Side-chain replacements in a minibinder against a Lactobacillaceae recombinase

The starting design is a 79-residue minibinder that rests two helices and the loop between them against a site-specific recombinase from Lactobacillaceae, related to the DNA invertase Pin. All structures and binding changes here reflect a computer model's assessment, not measurement.

Target sequence: MAKIGYARVSTRDQNLARQIEQLHDAGVNKIFQEKLSGKNADRPQLKAMLDYIRDDDEVVVLSLDRLGRNSHDLTDIIETIRHRGAQLNVLNLPSFASIEDPNLRNW

Starting binder: LSARLRRRAAFEVVRELPRHLRRRARHNLRILLTMLGVEIGFPPAGEGADEPLPADFNEHMRMMFALFARRVRRLARQQ

Backbone model:
Amino acid sequence: MAKIGYARVSTRDQNLARQIEQLHDAGVNKIFQEKLSGKNADRPQLKAMLDYIRDDDEVVVLSLDRLGRNSHDLTDIIETIRHRGAQLNVLNLPSFASIEDPNLRNW
Amino acid sequence: LSARLRRRAAFEVVRELPRHLRRRARHNLRILLTMLGVEIGFPPAGEGADEPLPADFNEHMRMMFALFARRVRRLARQQ
Repeated sequence: MAKIGYARVSTRDQNLARQIEQLHDAGVNKIFQEKLSGKNADRPQLKAMLDYIRDDDEVVVLSLDRLGRNSHDLTDIIETIRHRGAQLNVLNLPSFASIEDPNLRNW
Repeated sequence: LSARLRRRAAFEVVRELPRHLRRRARHNLRILLTMLGVEIGFPPAGEGADEPLPADFNEHMRMMFALFARRVRRLARQQ
């Protein structure tokens, strides 16, 4: 079981360093990172990450818009992650673990 | 949490969204359900699914997840 981060930026970047710091704070061990110029839509590090992940791994991203560029792309990527048996943790979204928490069931 | 309760909570969240968000709610709902592992029986991505994500996408997804979480907690208390 590994925590695997994915980071993506499109410009000069205090934002990339911040993303990496936040991923490390979440306990991520390995980060696939991309710097996209405006001309190139290819995402080789995303493809490498998807080939790397295994059953019981956790993929960590700061926000969904780092992971995909449109709704169609996002659903395809998320389905791929789930098909590999991995979990997706999006740091800027409320944790679904709290929903499944026995204490929350008793509220 | 049963898949039926998750699905019900997700659709109720869509119904509670402001009007301008409701037009985009279909795609955001599909993303939410995909993350939850809930099989959805409607067609693949519809009109607008290939358009770039709007600038306020992250905020809208956070709002949907917060409403979803509140709705799930409410439904769980009714049991």

The binder's second helix lies along the target helix bearing Ser71, Leu74, Thr75 and Ile78. The long loop after it hydrogen-bonds to target residues 69 to 72, and the third helix runs from target Leu64 and Asp65 to Phe96 and Ile99. Each variant alters the running best, initially this design, and is compared with it.

Glu51His and Leu53His change the long loop, where Glu51 grazes target Arg69 and Asn70, and Leu53 packs against both, as well as Asp65 and Leu74. The pair is predicted to weaken binding greatly. His51 hydrogen-bonds to the target's Arg69 backbone, but His53 finds no steady partner, and binder Ala49 and Asp50 lose hydrogen bonds. Removing a hydrophobic anchor may unseat the loop.

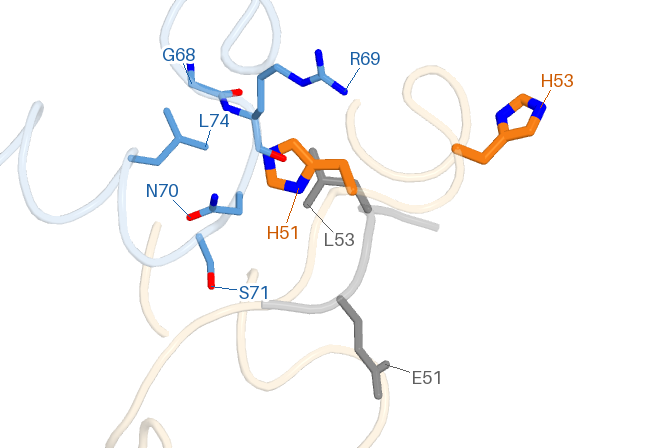
Leu53His and Glu51His near target Arg69, Asn70 and Leu74, with old side chains gray (overlaid on the new pose), new ones orange and target residues blue. In every panel, a dashed line is a polar contact in that particular model; the discussion ignores those that don't recur across predictions.

Arg30Lys and Ala69Tyr replace a second-helix residue touching target Thr75 and a third-helix residue touching Ile99. The prediction is essentially unchanged. Tyr69 adds contact with target Phe96 and Pro94, including a hydrogen bond to the latter's backbone, while Lys30 only brushes Thr75. Gain and loss may cancel.

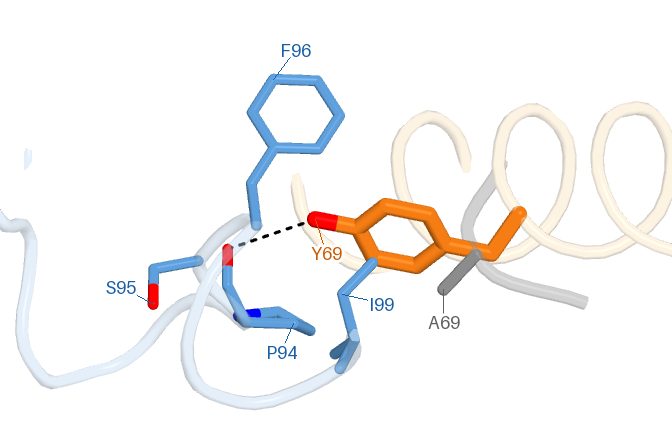
Ala69Tyr beside target Pro94, Phe96 and Ile99.

Thr34Ala trims a second-helix residue lying against target Ile78 and Glu79, while Leu53Phe enlarges the loop residue beside Leu74. This variant is favored by the calculation and becomes the running best. Ala34 retains Ile78, and Phe53 extends leucine's contacts to target Gly68 and Ser71, though without its backbone hydrogen bond to Arg69. The ring may cover more surface, but neither replacement can be credited alone.

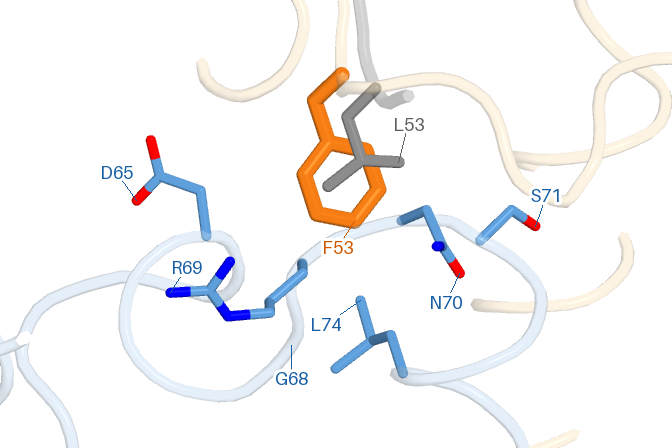
Leu53Phe among target Asp65, Gly68, Arg69, Asn70, Ser71 and Leu74.

Leu1Asn changes the binder's first residue, which has no steady target contact, and Arg6Gln changes a first-helix residue resting on target Trp107. The pair comes out behind in the prediction. Neither new residue holds on to the target. Arginine can lie favorably across an aromatic ring, so losing that contact may contribute.

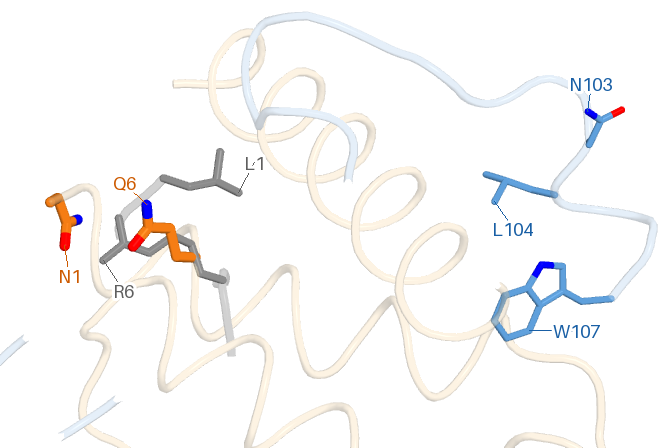
Arg6Gln and Leu1Asn with target Asn103, Leu104 and Trp107.

Ser2Ala removes a hydroxyl near the binder's amino terminus, from a residue with no steady target partner. It is predicted to diminish binding. Alanine has no partner either, so the contacts leave this unexplained.

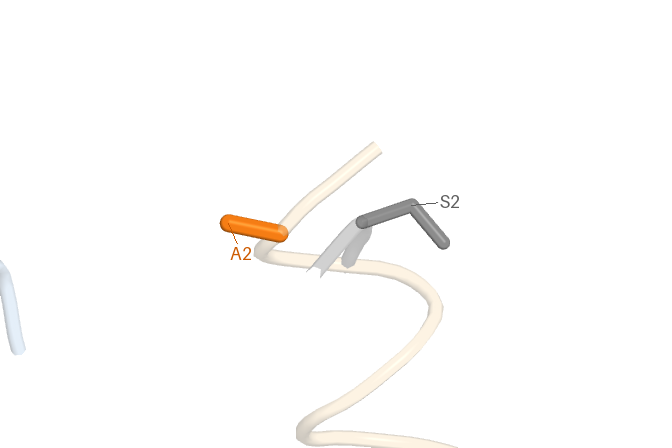
Ser2Ala, with no target residue close enough to draw.

Phe65His alters a third-helix residue that, in the running best, packs against target Leu93 and Phe96. The calculation favors it, and it is carried forward. His65 sits against target Pro94 and Phe96. A smaller side chain may fit this loop more comfortably, and histidine's nitrogens offer polar partners for exposed backbone.

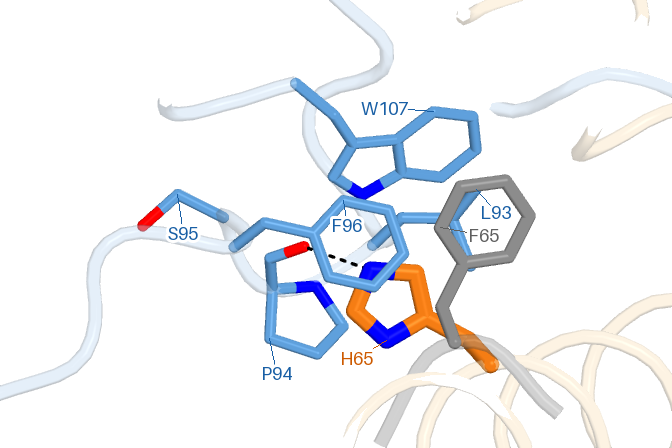
Phe65His beside target Leu93, Pro94 and Phe96.

Gly37Leu and Pro44Ala lie in the loop after the second helix, where Gly37 skims target Arg82 and Pro44 has no steady contact. The variant is strongly disfavored by the calculation. Ala44 reaches target Thr75, but Leu37 finds no partner and the pose shifts. Binder Ile31 loses target Ser71, and binder Met35 loses Leu88 and its hydrogen bond to Arg82. Glycine may permit a turn out of the helix that leucine resists.

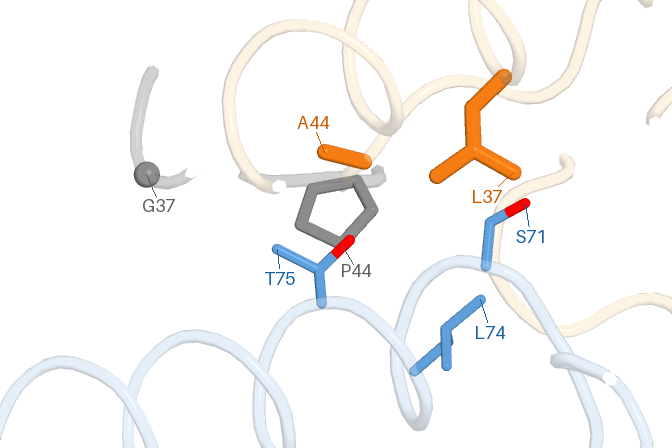
Gly37Leu and Pro44Ala with target Ser71, Leu74 and Thr75, the old binder overlaid on the new pose.

Ala34Thr and Phe53Leu restore two starting residues. Here Ala34 only brushes target Thr75, Ile78 and Arg82, while Phe53 spans the patch from Asp65 to Leu74. Predicted binding hardly moves, so Ala34 and Phe53 stay. Both restored residues recover their original contacts. With binder His65 present, the pair's earlier advantage is no longer evident, so it may be small or depend on context.

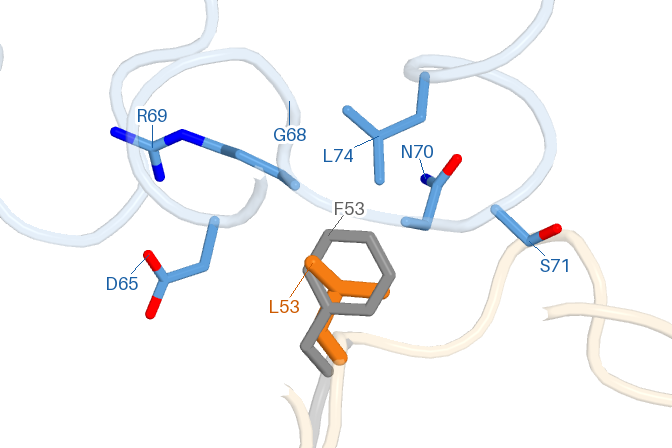
Phe53Leu near target Asp65, Arg69, Asn70 and Leu74.

Pro52Tyr replaces a loop residue grazing target Arg69, and Phe53Asn replaces the ring next door that reaches target Leu74. The variant falls far behind in the prediction. Tyr52 packs against target Arg69 and Asn70 and hydrogen-bonds to the Ser71 backbone, but Asn53 disengages, and binder Ala49 and Asp50 lose backbone hydrogen bonds. As with histidine, a polar residue at 53 seems unable to seat the loop, although both cases also change a neighbor.

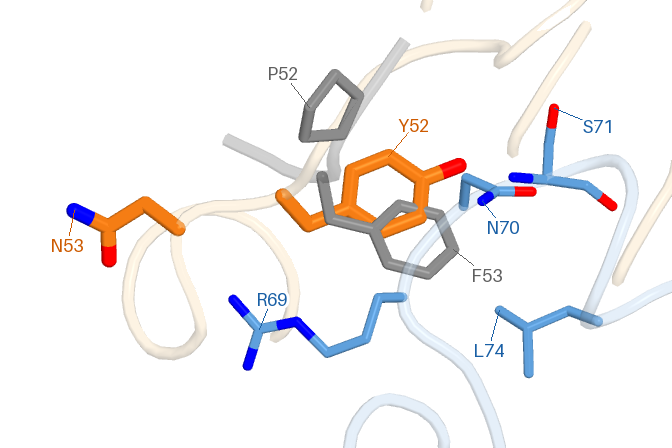
Phe53Asn and Pro52Tyr near target Arg69, Asn70, Ser71 and Leu74, the old binder overlaid on the new pose.

Glu39Arg and Pro44Gly change two loop residues without steady target contacts. Together they are predicted to boost binding, and both join the running best. Arg39 forms a salt bridge with target Glu79, Gly44 stays unengaged, and binder Phe68 gains contact with target Trp107. Turning a like charge into an opposite one is a plausible explanation, but glycine's flexibility may also contribute.

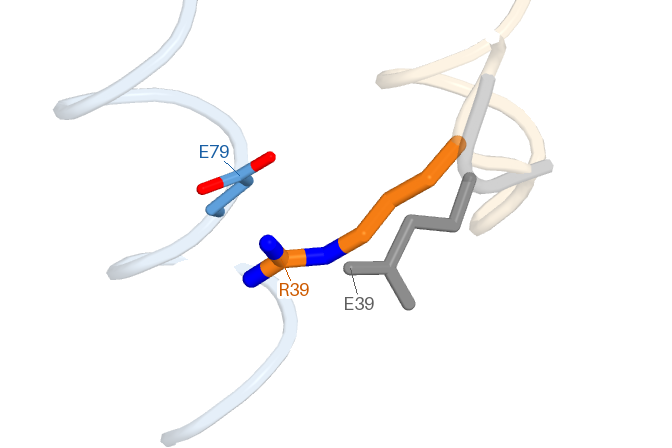
Glu39Arg beside target Glu79.

Ala34Val enlarges the residue against target Ile78, and Pro52Gly replaces the proline at the edge of target Arg69. The calculation heavily disfavors this variant. It yields no reliable pose, so there are no contacts to interpret. Glycine may loosen the loop beside binder Phe53. Valine's size alone is a doubtful explanation, since the similarly shaped threonine fits at 34.

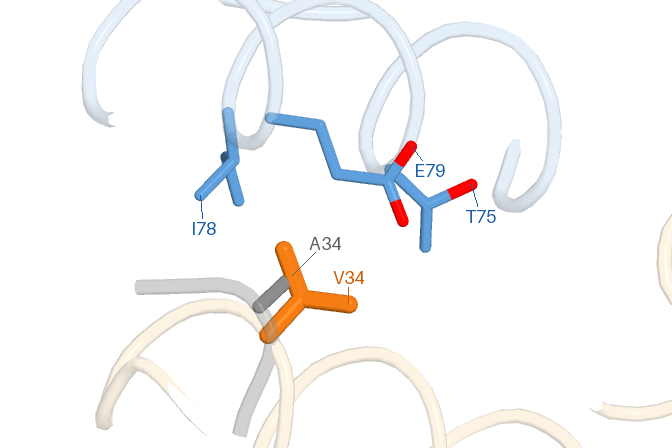
Ala34Val near target Thr75, Ile78 and Glu79.

Leu1Tyr and Arg6Asp alter the amino-terminal region, where Leu1 now brushes target Trp107 and Arg6 has no steady partner. The pair is predicted to diminish binding sharply. Neither newcomer engages the target, while binder Asn58 loses a hydrogen bond to target Asn92 and binder His65 loses its packing on Pro94. The effect looks indirect, perhaps because aspartate, a poor helix former, disturbs the binder's fold.

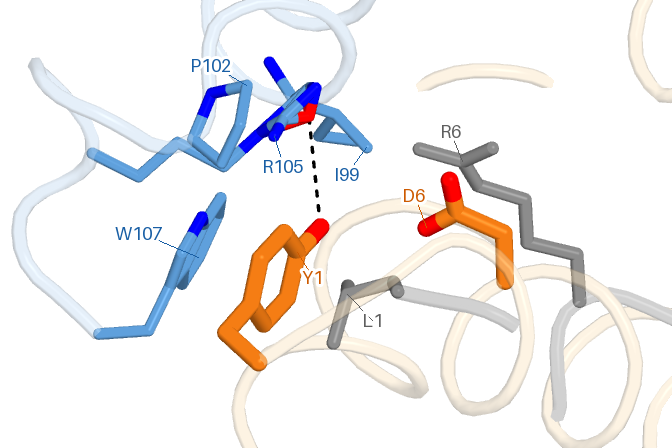
Leu1Tyr and Arg6Asp with target Ile99, Pro102, Arg105 and Trp107, the old binder overlaid on the new pose.

His65Val and Phe68Leu remove two third-helix rings. His65 touches target Pro94 and Phe96 and now also hydrogen-bonds to the Pro94 backbone, while Phe68 rests on target Trp107. The variant comes out about level in the prediction. Val65 packs against target Leu93 and Pro94, and Leu68 keeps Trp107. Nonpolar packing apparently can stand in for the rings and the hydrogen bond.

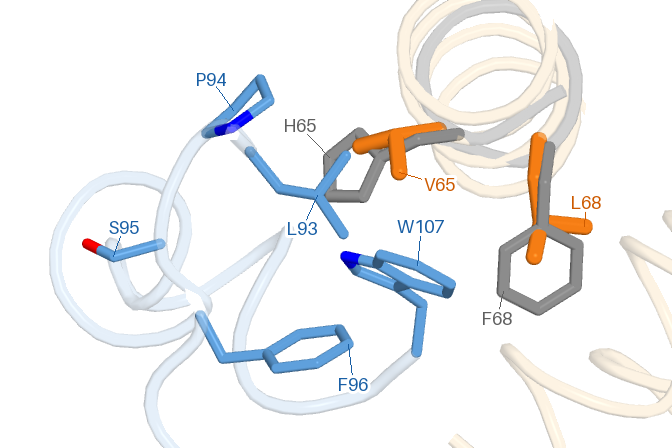
His65Val and Phe68Leu with target Leu93, Pro94, Phe96 and Trp107.

Ala34Asn and Leu36Met change second-helix residues touching target Ile78 and Phe96, respectively. They are predicted to weaken binding. Asn34 trades Ile78 for a hydrogen bond to the target's Thr75 backbone. Met36 keeps Phe96, but binder Leu32 and Met35 lose it. One new polar contact probably cannot repay the lost hydrophobic packing.

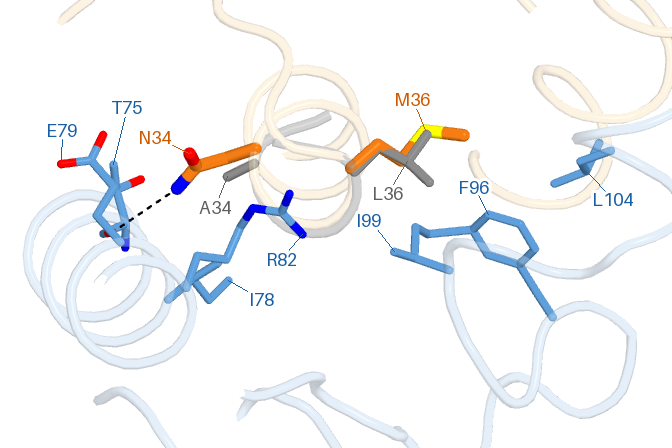
Leu36Met and Ala34Asn with target Thr75, Ile78 and Phe96.

Leu1Gln and Ala69Met replace two residues near target Trp107, which Leu1 grazes and Ala69 packs against. The calculation shows no clear preference. Gln1 has no steady contact, and Met69 lies against target Phe96 and Ile99 instead. As with tyrosine, position 69 seems to have room for bulk without evident benefit.

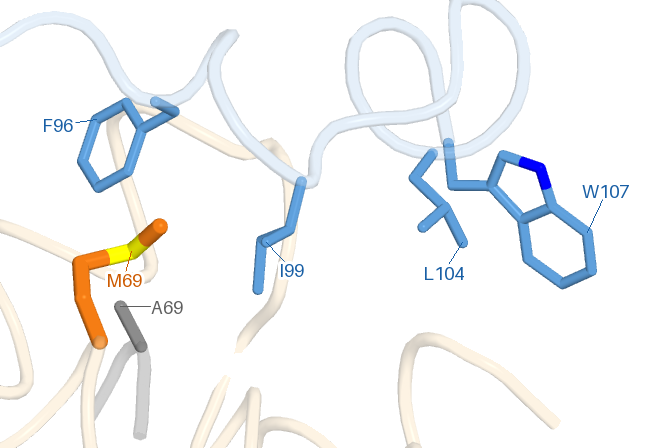
Ala69Met with target Phe96, Ile99, Leu104 and Trp107.

His27Asn changes a second-helix residue resting against target Ser71. Predicted binding stays about the same. Asn27 keeps that contact, which suggests the ring is dispensable.

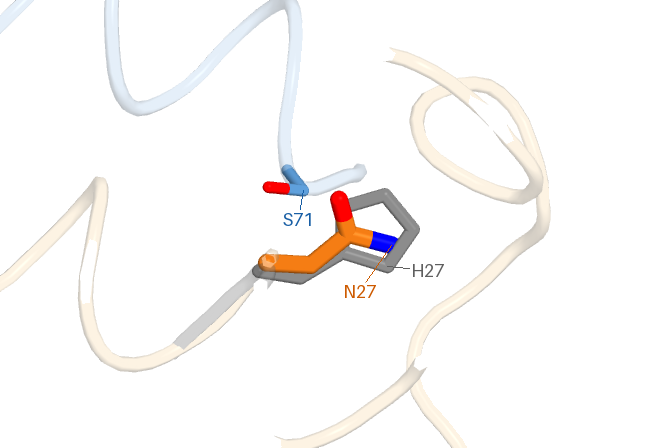
His27Asn beside target Ser71.

The best design overall carries Thr34Ala, Glu39Arg, Pro44Gly, Leu53Phe and Phe65His. It comes out far ahead of the start in the prediction, with a confidently modelled interface.

Final binder: LSARLRRRAAFEVVRELPRHLRRRARHNLRILLAMLGVRIGFPGAGEGADEPFPADFNEHMRMMHALFARRVRRLARQQ

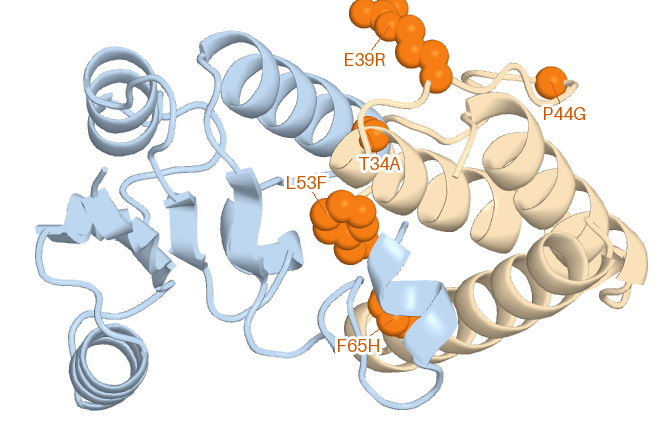
The final complex, with the target pale blue, the binder pale orange and side chains that differ from the start as orange spheres.

The predictions favor a hydrophobic center with matching polar contacts around it. In the final model, binder Ile31, Met35, Phe57 and Met61 together cover target Leu64, Leu74 and Ile78, while binder Leu32, Met35 and Leu36 meet target Phe96. These residues are never varied, so their roles are inferred from the structure. Binder position 53 appears to need a hydrophobic side chain, phenylalanine or leucine, to help Ala49 and Asp50 keep their hydrogen bonds to target residues 70 to 72. Position 34 suits alanine or threonine against target Ile78, and position 39 suits arginine opposite target Glu79. At 65, histidine is favored over phenylalanine, with valine comparable when paired with Leu68. Positions 27, 30, 68 and 69 tolerate the alternatives tried.

The calculations argue against polar residues at binder position 53 and against trading hydrophobic packing for isolated hydrogen bonds. They also advise caution in replacing binder Gly37, Pro52 and Arg6, though each is changed only alongside another residue, and Ser2, whose replacement is disfavored even without a target contact.